A nanobody against a Paracoccus Arc family DNA-binding protein

A lone cysteine sits among the charged residues of a helix in an Arc family DNA-binding protein from Paracoccus. That helix, together with the C-terminal helix and its short tail, formed the site for a designed nanobody. All structures and binding outcomes described here were computer predictions, not measurements.

Target sequence: MHRDRRQWKVSTPMPRAQVNRESDRFMLRLPEGMRNRIRVAAEANNRSMNSEMVSALEEKYPSPRIDEAVCDAIRNIEVAIDGFSSSPPSVENAKIITSLEANLEALRAIAKQLSPTG

Starting nanobody: QVQLQESGGGLVQPGGSLRLSCAASGTISIIFLMGWYRQAPGKERELVASITKSDKTHYAESVEGRFTISRDNVKNTLYLQMNSLKPEDTAMYYCRDLISDSWGQGTQVTVSS

Predicted complex (target, then binder):
């Protein structure tokens, strides 16, 4: 199930030239009772409320860097397979291609699991 | 199953431009990694350009600076803008989904001299 998109309003009087970007933060308004439900869950998981909320958001909005790493690996393996396939045939090259193809299938399966399908 | 159909190939003079399109359809709704390949007569096919869903691109050295890959997520269409075309760019061009390993039928690009 997909969660609804939320909107927030932020007042930021800071000058444009000096913006600290070490951590991304904002104020979130929660419905009655939700703060306590998050607190109880965080205690059950032995972590802060902030860590509990970030974990839930990571599940809904996973980091795009993992997606990019998988895509880069797939592209590099495809280029390597093309290179070995363009060389004169050999038993060694056939074994290398077979190994690369197995790794490629594993990475494709991972990429499909990262896919947000409806 | 992703279905891919290329269009936009044709005959063009050296130095000219051409824009290829690849319409994607079918059951897959996520395109993580798409690419254009080409195969000239008597040569091995090669990856020309690729693009991720984050719009990270890669190009073959022979086309860098001349070709631009892009996509339109609303139309589920992949593009290859080809500028400053040379006779050595003459080839059958194929669209590919590198995740599902699906290929289009290909579109011929001929750069006359």
């Amino acid at each position: 199930m997909h969660r609804d998109r939320r909107q927030w309003k932020v007042s930021t009087p800071m000058p444009r030239a000096q913006v600290n970007r070490e951590s991304d933060r904002f104020m979130l308004r929660l419905p009655e009772g939700m703060r306590n439900r998050i607190r109880v869950a965080a205690e059950a998981n032995n972590r802060s409320m902030n860590s509990e909320m970030v974990s839930a958001l990571e599940e809904k909005y996973p980091s795009p860097r993992i997606d990019e790493a998988v895509c880069d690996a797939i592209r590099n393996i495809e280029v390597a397979i093309d290179g070995f396939s363009s060389s004169p045939p050999s038993v060694e090259n056939a074994k290398i291609i077979t190994s690369l193809e197995a790794n490629l299938e594993a990475l494709r399966a991972i990429a499909k699991q990262l896919s947000p399908t409806g | 199953q992703v279905q891919l159909q290329e269009s936009g190939g044709g005959l063009v003079q050296p130095g000219g431009s051409l824009r290829l399109s690849c319409a994607a359809s079918g059951t897959i709704s996520i395109i993580f990694l798409m690419g254009w390949y080409r195969q000239a007569p008597g040569k091995e096919r090669e990856l020309v350009a690729s693009i991720t869903k984050s719009d990270k691109t890669h190009y073959a050295e022979s086309v860098e600076g001349r070709f631009t890959i892009s996509r339109d997520n609303v139309k589920n269409t992949l593009y290859l803008q080809m500028n400053s075309l040379k006779p050595e760019d003459t080839a059958m061009y194929y669209c590919r989904d590198l995740i599902s390993d699906s290929w289009g039928q290909g579109t011929q690009v001929t750069v006359s001299s």

Residues are numbered sequentially along each chain, without an antibody numbering scheme. In the starting model, the nanobody's CDR1 residues F32 and L33 flanked the target's cysteine, C71. CDR2 faced target D67, E68, D72 and R75, while CDR3 met target E78, R108 and A111. This design was the first lead, and each mutant was made from the current lead and compared with it.

F32->L/D101->Q was predicted to destabilize the complex. In CDR1, F32 had packed against target D67, C71, A111 and S115, and in CDR3, D101 had formed a salt bridge with target R108. Leucine is smaller and glutamine uncharged, but the mutant had no reliable pose to show which change mattered.

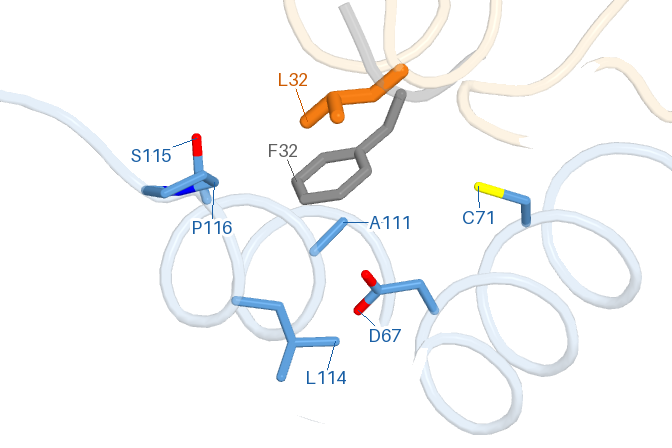
F32->L overlaid on the lead's pose near target D67, C71, A111 and S115, with the old side chain gray, the new one orange and target residues blue. Here and below, any dashes link polar atoms that lie close in one sampled model; only those that persist from model to model count as bonds in the text.

The computed outcome of K53->Y/R96->P was a loss of binding. CDR2's K53 had paired with target D67, and CDR3's R96 with target E78. The mutant could not be placed with confidence, plausibly because both positive charges were gone, although proline may also have distorted CDR3.

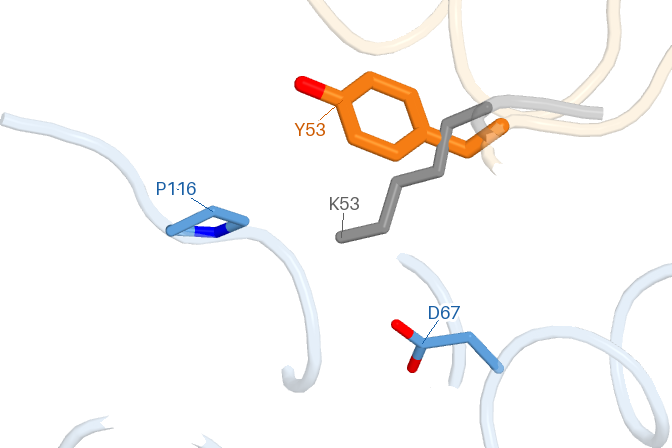
K53->Y overlaid on the lead's pose near target D67 and P116.

Relative to the current lead, F32->Q/I99->D weakened the predicted association, leaving no dependable pose. F32 and CDR3's I99 had both rested on target A111. An alanine's methyl group offers polar side chains nothing to bond with, which may explain the result.

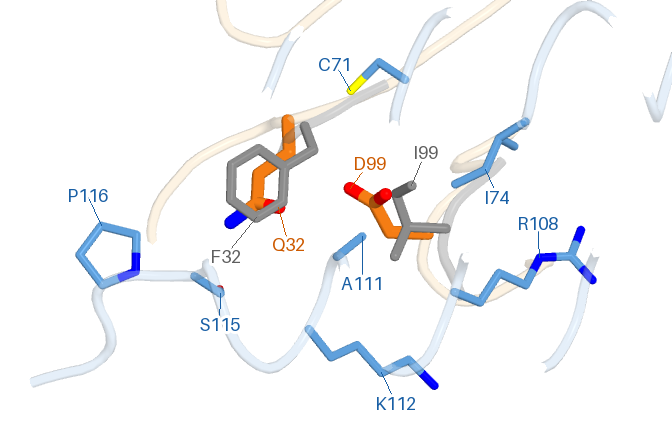
F32->Q/I99->D overlaid on the lead's pose near target C71, I74, A111 and K112.

R96->H/I99->Q destabilized the modelled complex, and its position was again uncertain. Histidine, short and mostly neutral, was a poor candidate to continue the salt bridge to target E78, while glutamine put a polar group where isoleucine had covered target A111.

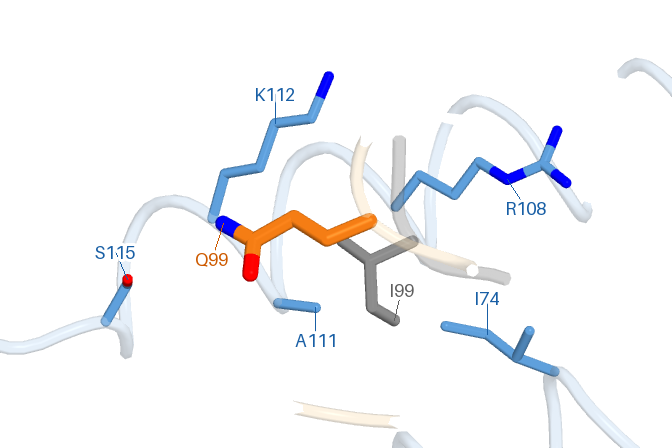
I99->Q overlaid on the lead's pose near target I74, R108, A111 and K112.

I30->S/F32->L/L98->M/S100->R gave a large predicted gain in binding. In CDR3, S100 had made no lasting contact, whereas R100 lay along target K112 and hydrogen-bonded to the backbone of target S115 and P116. Arginine suits such a helix end, where carbonyl groups often lack partners. In CDR1, position 30 traded packing on target T117 for a backbone hydrogen bond to S115. L32 kept phenylalanine's contacts except C71, M98 kept leucine's, and the nanobody's K53 lost its salt bridge to target D67. R100 was a plausible contributor, though it was not isolated. All four substitutions were carried forward.

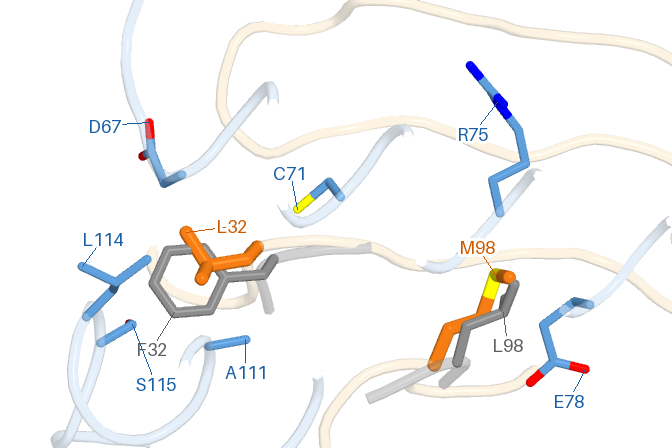
F32->L/L98->M beside target D67, C71, E78, A111 and S115.

Against this new lead, S30->W/I99->V/R100->K/D101->G weakened the computed association. W30 touched target P116 but gave up the bond to S115, and V99 contacted target R108, A111 and K112. K100 only grazed the target, without arginine's hydrogen bonds, and G101 lost the salt bridge to R108. The nanobody's L32 also left target D67. The added packing apparently did not repay these losses.

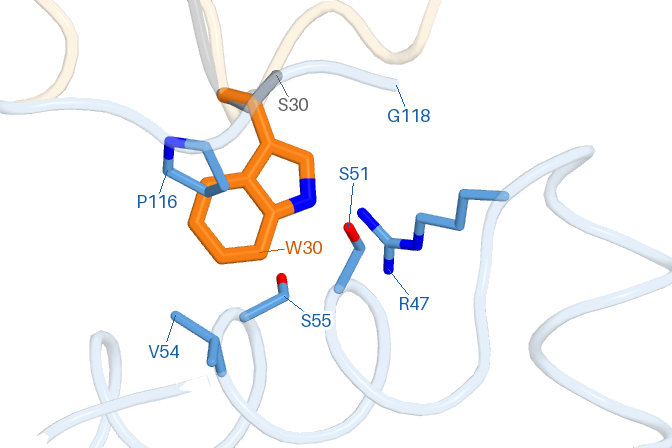
S30->W near target R47, S51, P116 and G118, with the lead overlaid on the mutant's pose.

R96->Y/R100->S greatly destabilized the predicted complex, and no convincing pose emerged. These CDR3 arginines had held separate points on the target, E78 and the backbone of the tail. Tyrosine cannot form a salt bridge, and serine was probably too short to reach the tail.

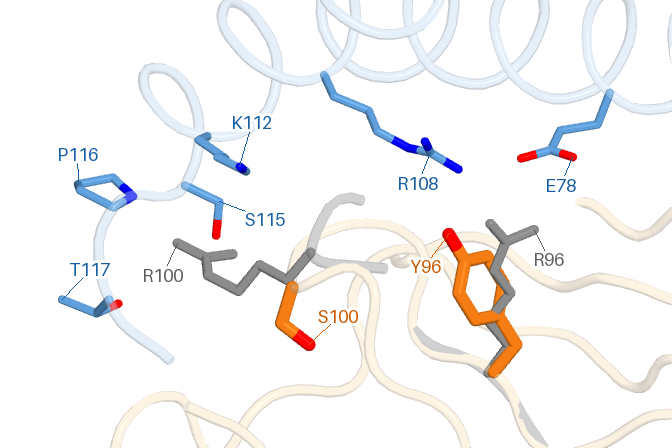
R96->Y/R100->S overlaid on the lead's pose near target E78, K112, S115 and P116.

The predicted outcome of S50->M/D101->L was a large loss of binding, with no trustworthy placement. CDR2's S50 had just brushed target R75, so methionine may have crowded that spot. Leucine at 101 left target R108 without its acidic partner.

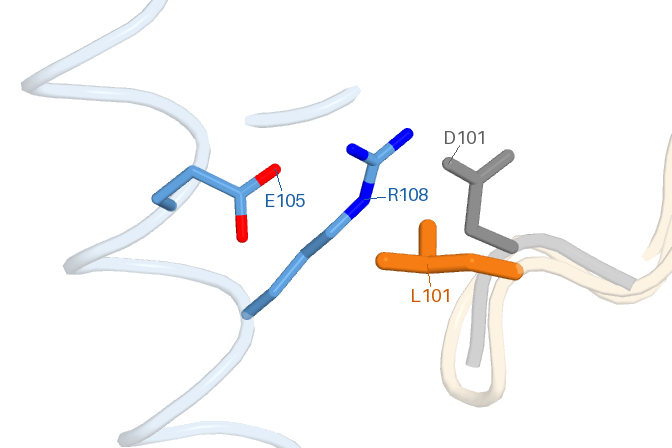
D101->L overlaid on the lead's pose near target E105 and R108.

L33->F/R100->G sharply weakened the modelled association and left the pose unresolved. CDR1's L33 had fitted against target C71 and I74, a small nonpolar patch where a rigid ring might not sit well. Glycine at 100 also removed the side chain that had bonded to the target's tail.

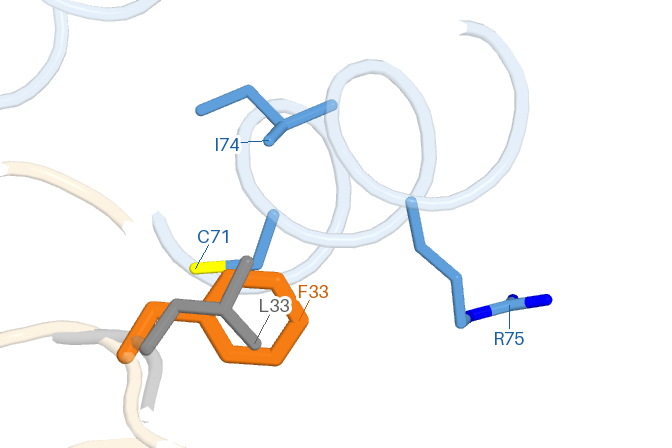
L33->F beside target C71, I74 and R75.

R96->H/D101->R was predicted to destabilize the complex severely. No credible pose remained, but the chemistry suggested a reason: the substitutions removed the partners of target E78 and R108 and put a positive charge opposite the latter.

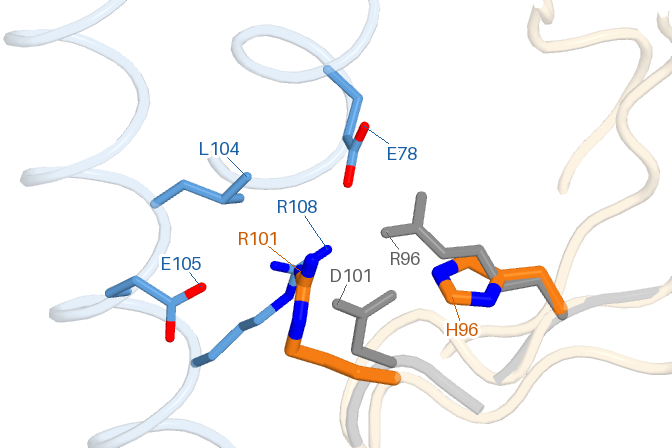
R96->H/D101->R overlaid on the lead's pose near target E78, E105 and R108.

The computed outcome of S30->G/D101->E was a gain in binding. G30 kept the hydrogen bond to target S115, which needed only backbone, and E101 kept the packing and salt bridge with target R108. The nanobody's framework L47 lost a backbone bond to target D82, and M98 lost its packing on target E78. These contacts did not explain the gain, though glycine's flexibility or glutamate's reach may have eased the fit. Both substitutions entered the lead.

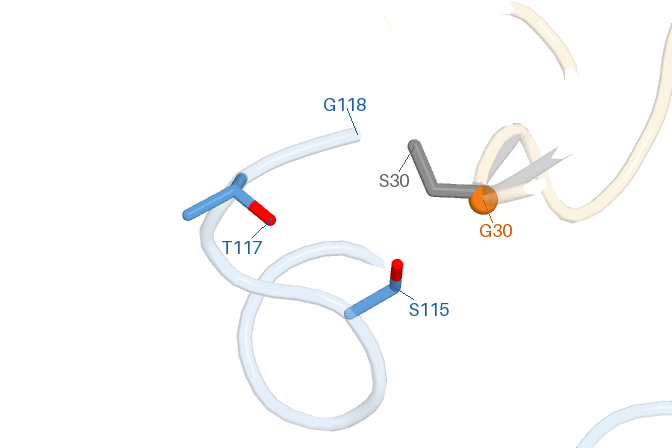
S30->G beside target S115, T117 and G118.

H58->W/E101->G greatly weakened the predicted association, and the mutant found no reliable position. CDR2's H58 had packed against target R75 and hydrogen-bonded to it. Tryptophan brought much more bulk there, while glycine removed the charge facing target R108.

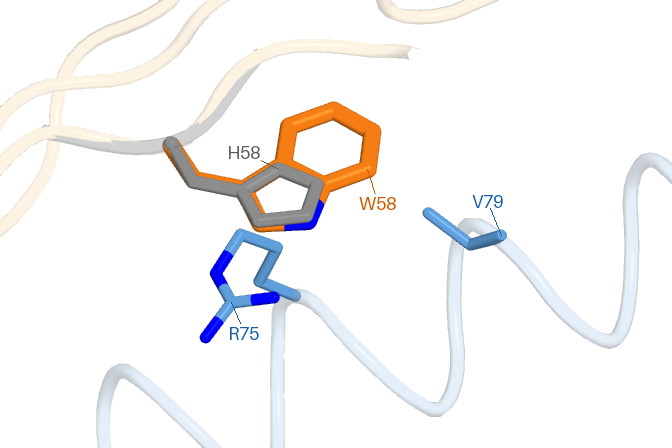
H58->W overlaid on the lead's pose near target R75 and V79.

K53->R/H58->W strongly destabilized the modelled complex, again without a dependable pose. K53 no longer had a lasting target contact, and arginine preserved its charge. Suspicion therefore fell on the tryptophan facing target R75.

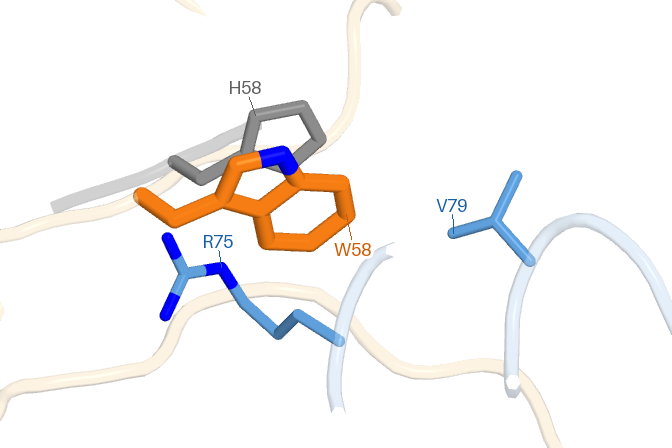
H58->W beside target R75 and V79.

G30->R/S54->G/I99->V/E101->G gave a predicted loss of binding. R30 kept the backbone bond to target S115, CDR2's G54 bonded to target E68 through its backbone, and V99 packed on target A111 and K112. G101, however, lost hold of target R108, and the nanobody's R100 exchanged its bond to target P116 for packing on T117. The missing salt bridge was a likely cost.

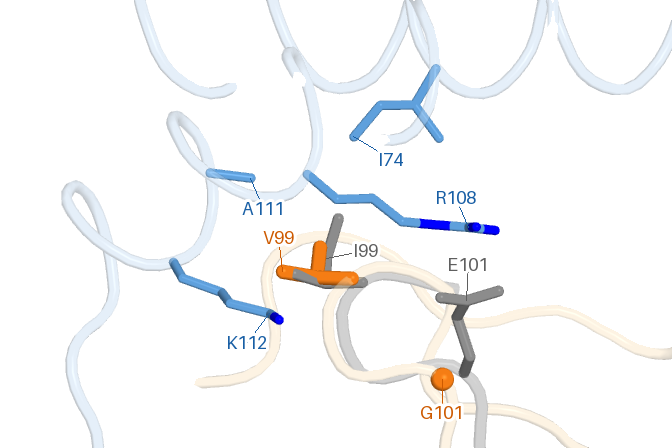
I99->V/E101->G beside target I74, R108, A111 and K112.

G30->I/S50->A/S54->N/R96->Y weakened the computed association greatly. The lead had used G30 and S54 for hydrogen bonds to target S115 and E68, and S50 had made little contact. With no clear pose, the cause stayed uncertain, but like the earlier replacements of R96, this one removed the charge paired with target E78.

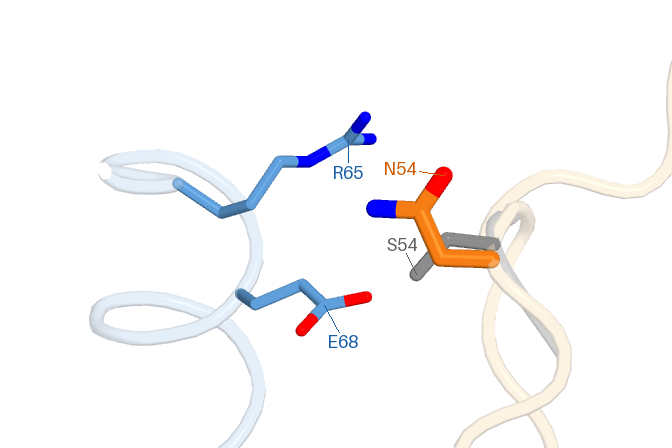
S54->N overlaid on the lead's pose near target R65 and E68.

L32->F/K56->R/R100->W/E101->D was predicted to destabilize the complex. In CDR2, R56 formed salt bridges with target E68 and D72, where lysine had bridged only D72, and D101 still paired with target R108. But F32 merely skimmed target C71, losing leucine's packing on D67, A111 and S115. W100 lay on target K112 without bonding to the tail, and the nanobody's G30 lost its bond to S115. Loosening at the tail probably outweighed the contacts gained elsewhere.

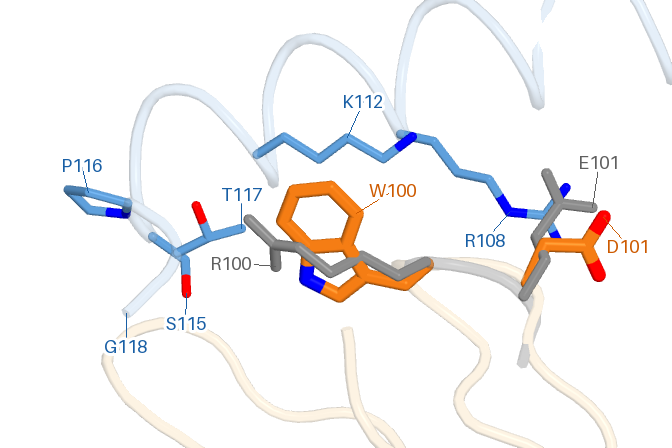
R100->W/E101->D beside target R108, K112, S115 and P116.

The modelled outcome of K56->R/H58->W was a large loss of binding. These CDR2 positions had held target E68, D72 and R75, and the mutant could not be reliably placed. Since R56 had just been accommodated in a bound model, tryptophan was the likelier cause.

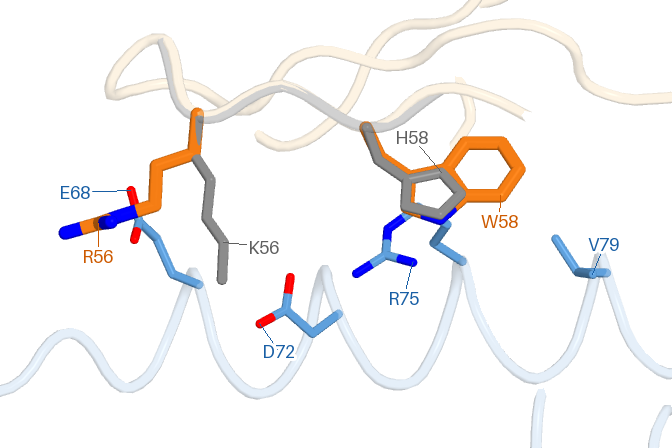
K56->R/H58->W overlaid on the lead's pose near target E68, D72, R75 and V79.

K56->R/H58->Y strengthened the predicted association. R56 spanned target E68 and D72 with its broad charged group, despite the like charge of target R75 nearby. Y58 gave up histidine's hydrogen bond but packed on both R75 and V79. The nanobody's L47 regained its backbone bond to target D82 and lost its packing on R75. This mutant differed from the previous one only at 58, so tyrosine was clearly preferred to tryptophan, although its share of the gain over the lead was unknown. Both substitutions were kept.

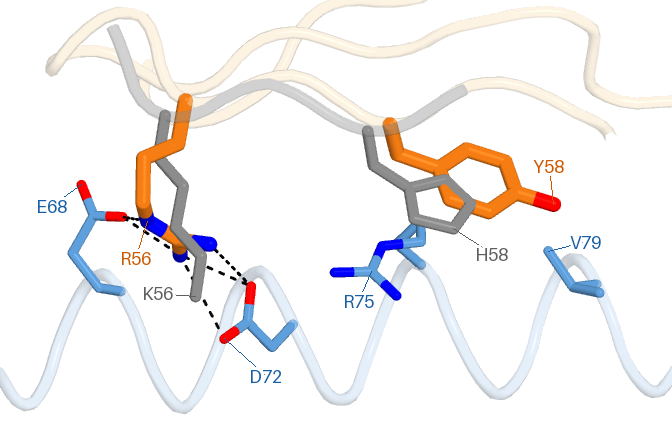
K56->R/H58->Y beside target E68, D72, R75 and V79.

G30->S/Y58->W severely destabilized the computed complex, leaving no credible pose. Serine at 30 had supported the bond to target S115 in an earlier lead, whereas every mutant with W58 had lost its pose. The double ring was probably too large for the place tyrosine occupied against target R75 and V79.

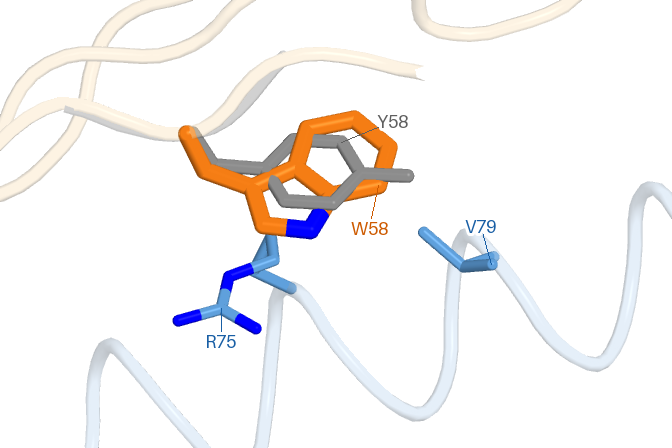
Y58->W overlaid on the lead's pose near target R75 and V79.

The best design overall carried I30->G/F32->L/K56->R/H58->Y/L98->M/S100->R/D101->E. It was predicted to bind far better than the starting nanobody, with moderate confidence in the modelled interface.

Final nanobody: QVQLQESGGGLVQPGGSLRLSCAASGTISGILLMGWYRQAPGKERELVASITKSDRTYYAESVEGRFTISRDNVKNTLYLQMNSLKPEDTAMYYCRDMIRESWGQGTQVTVSS

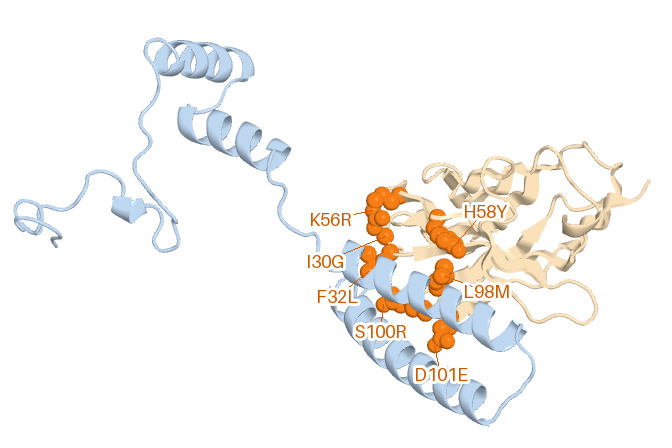
The whole final complex, with the target pale blue, the nanobody pale orange and side chains that differ from the start as orange spheres.

For this target, the predictions favored matched charges around a modest nonpolar center. On the nanobody, that meant arginine at 56 for target E68 and D72, arginine at 96 for target E78, and an acid at 101 for target R108, with glutamate in the best design. Hydroxyl groups on the nanobody's T52 and S54 added hydrogen bonds to target E68, and framework Y37 added one to target E78. At the center, the favored residues were L32 and I99 on target A111, L33 on target C71 and I74, and Y58 on target R75 and V79. The target's tail was best held by arginine at 100 and by the CDR1 backbone, with glycine at 30.

The predictions argued against tryptophan at 58, replacing either CDR3 arginine, removing or reversing the charge at 101, and putting polar side chains against target A111. Because substitutions always came in groups, most of these preferences were inferred from recurring patterns; only the advantage of tyrosine over tryptophan at 58 came from mutants differing at that position alone.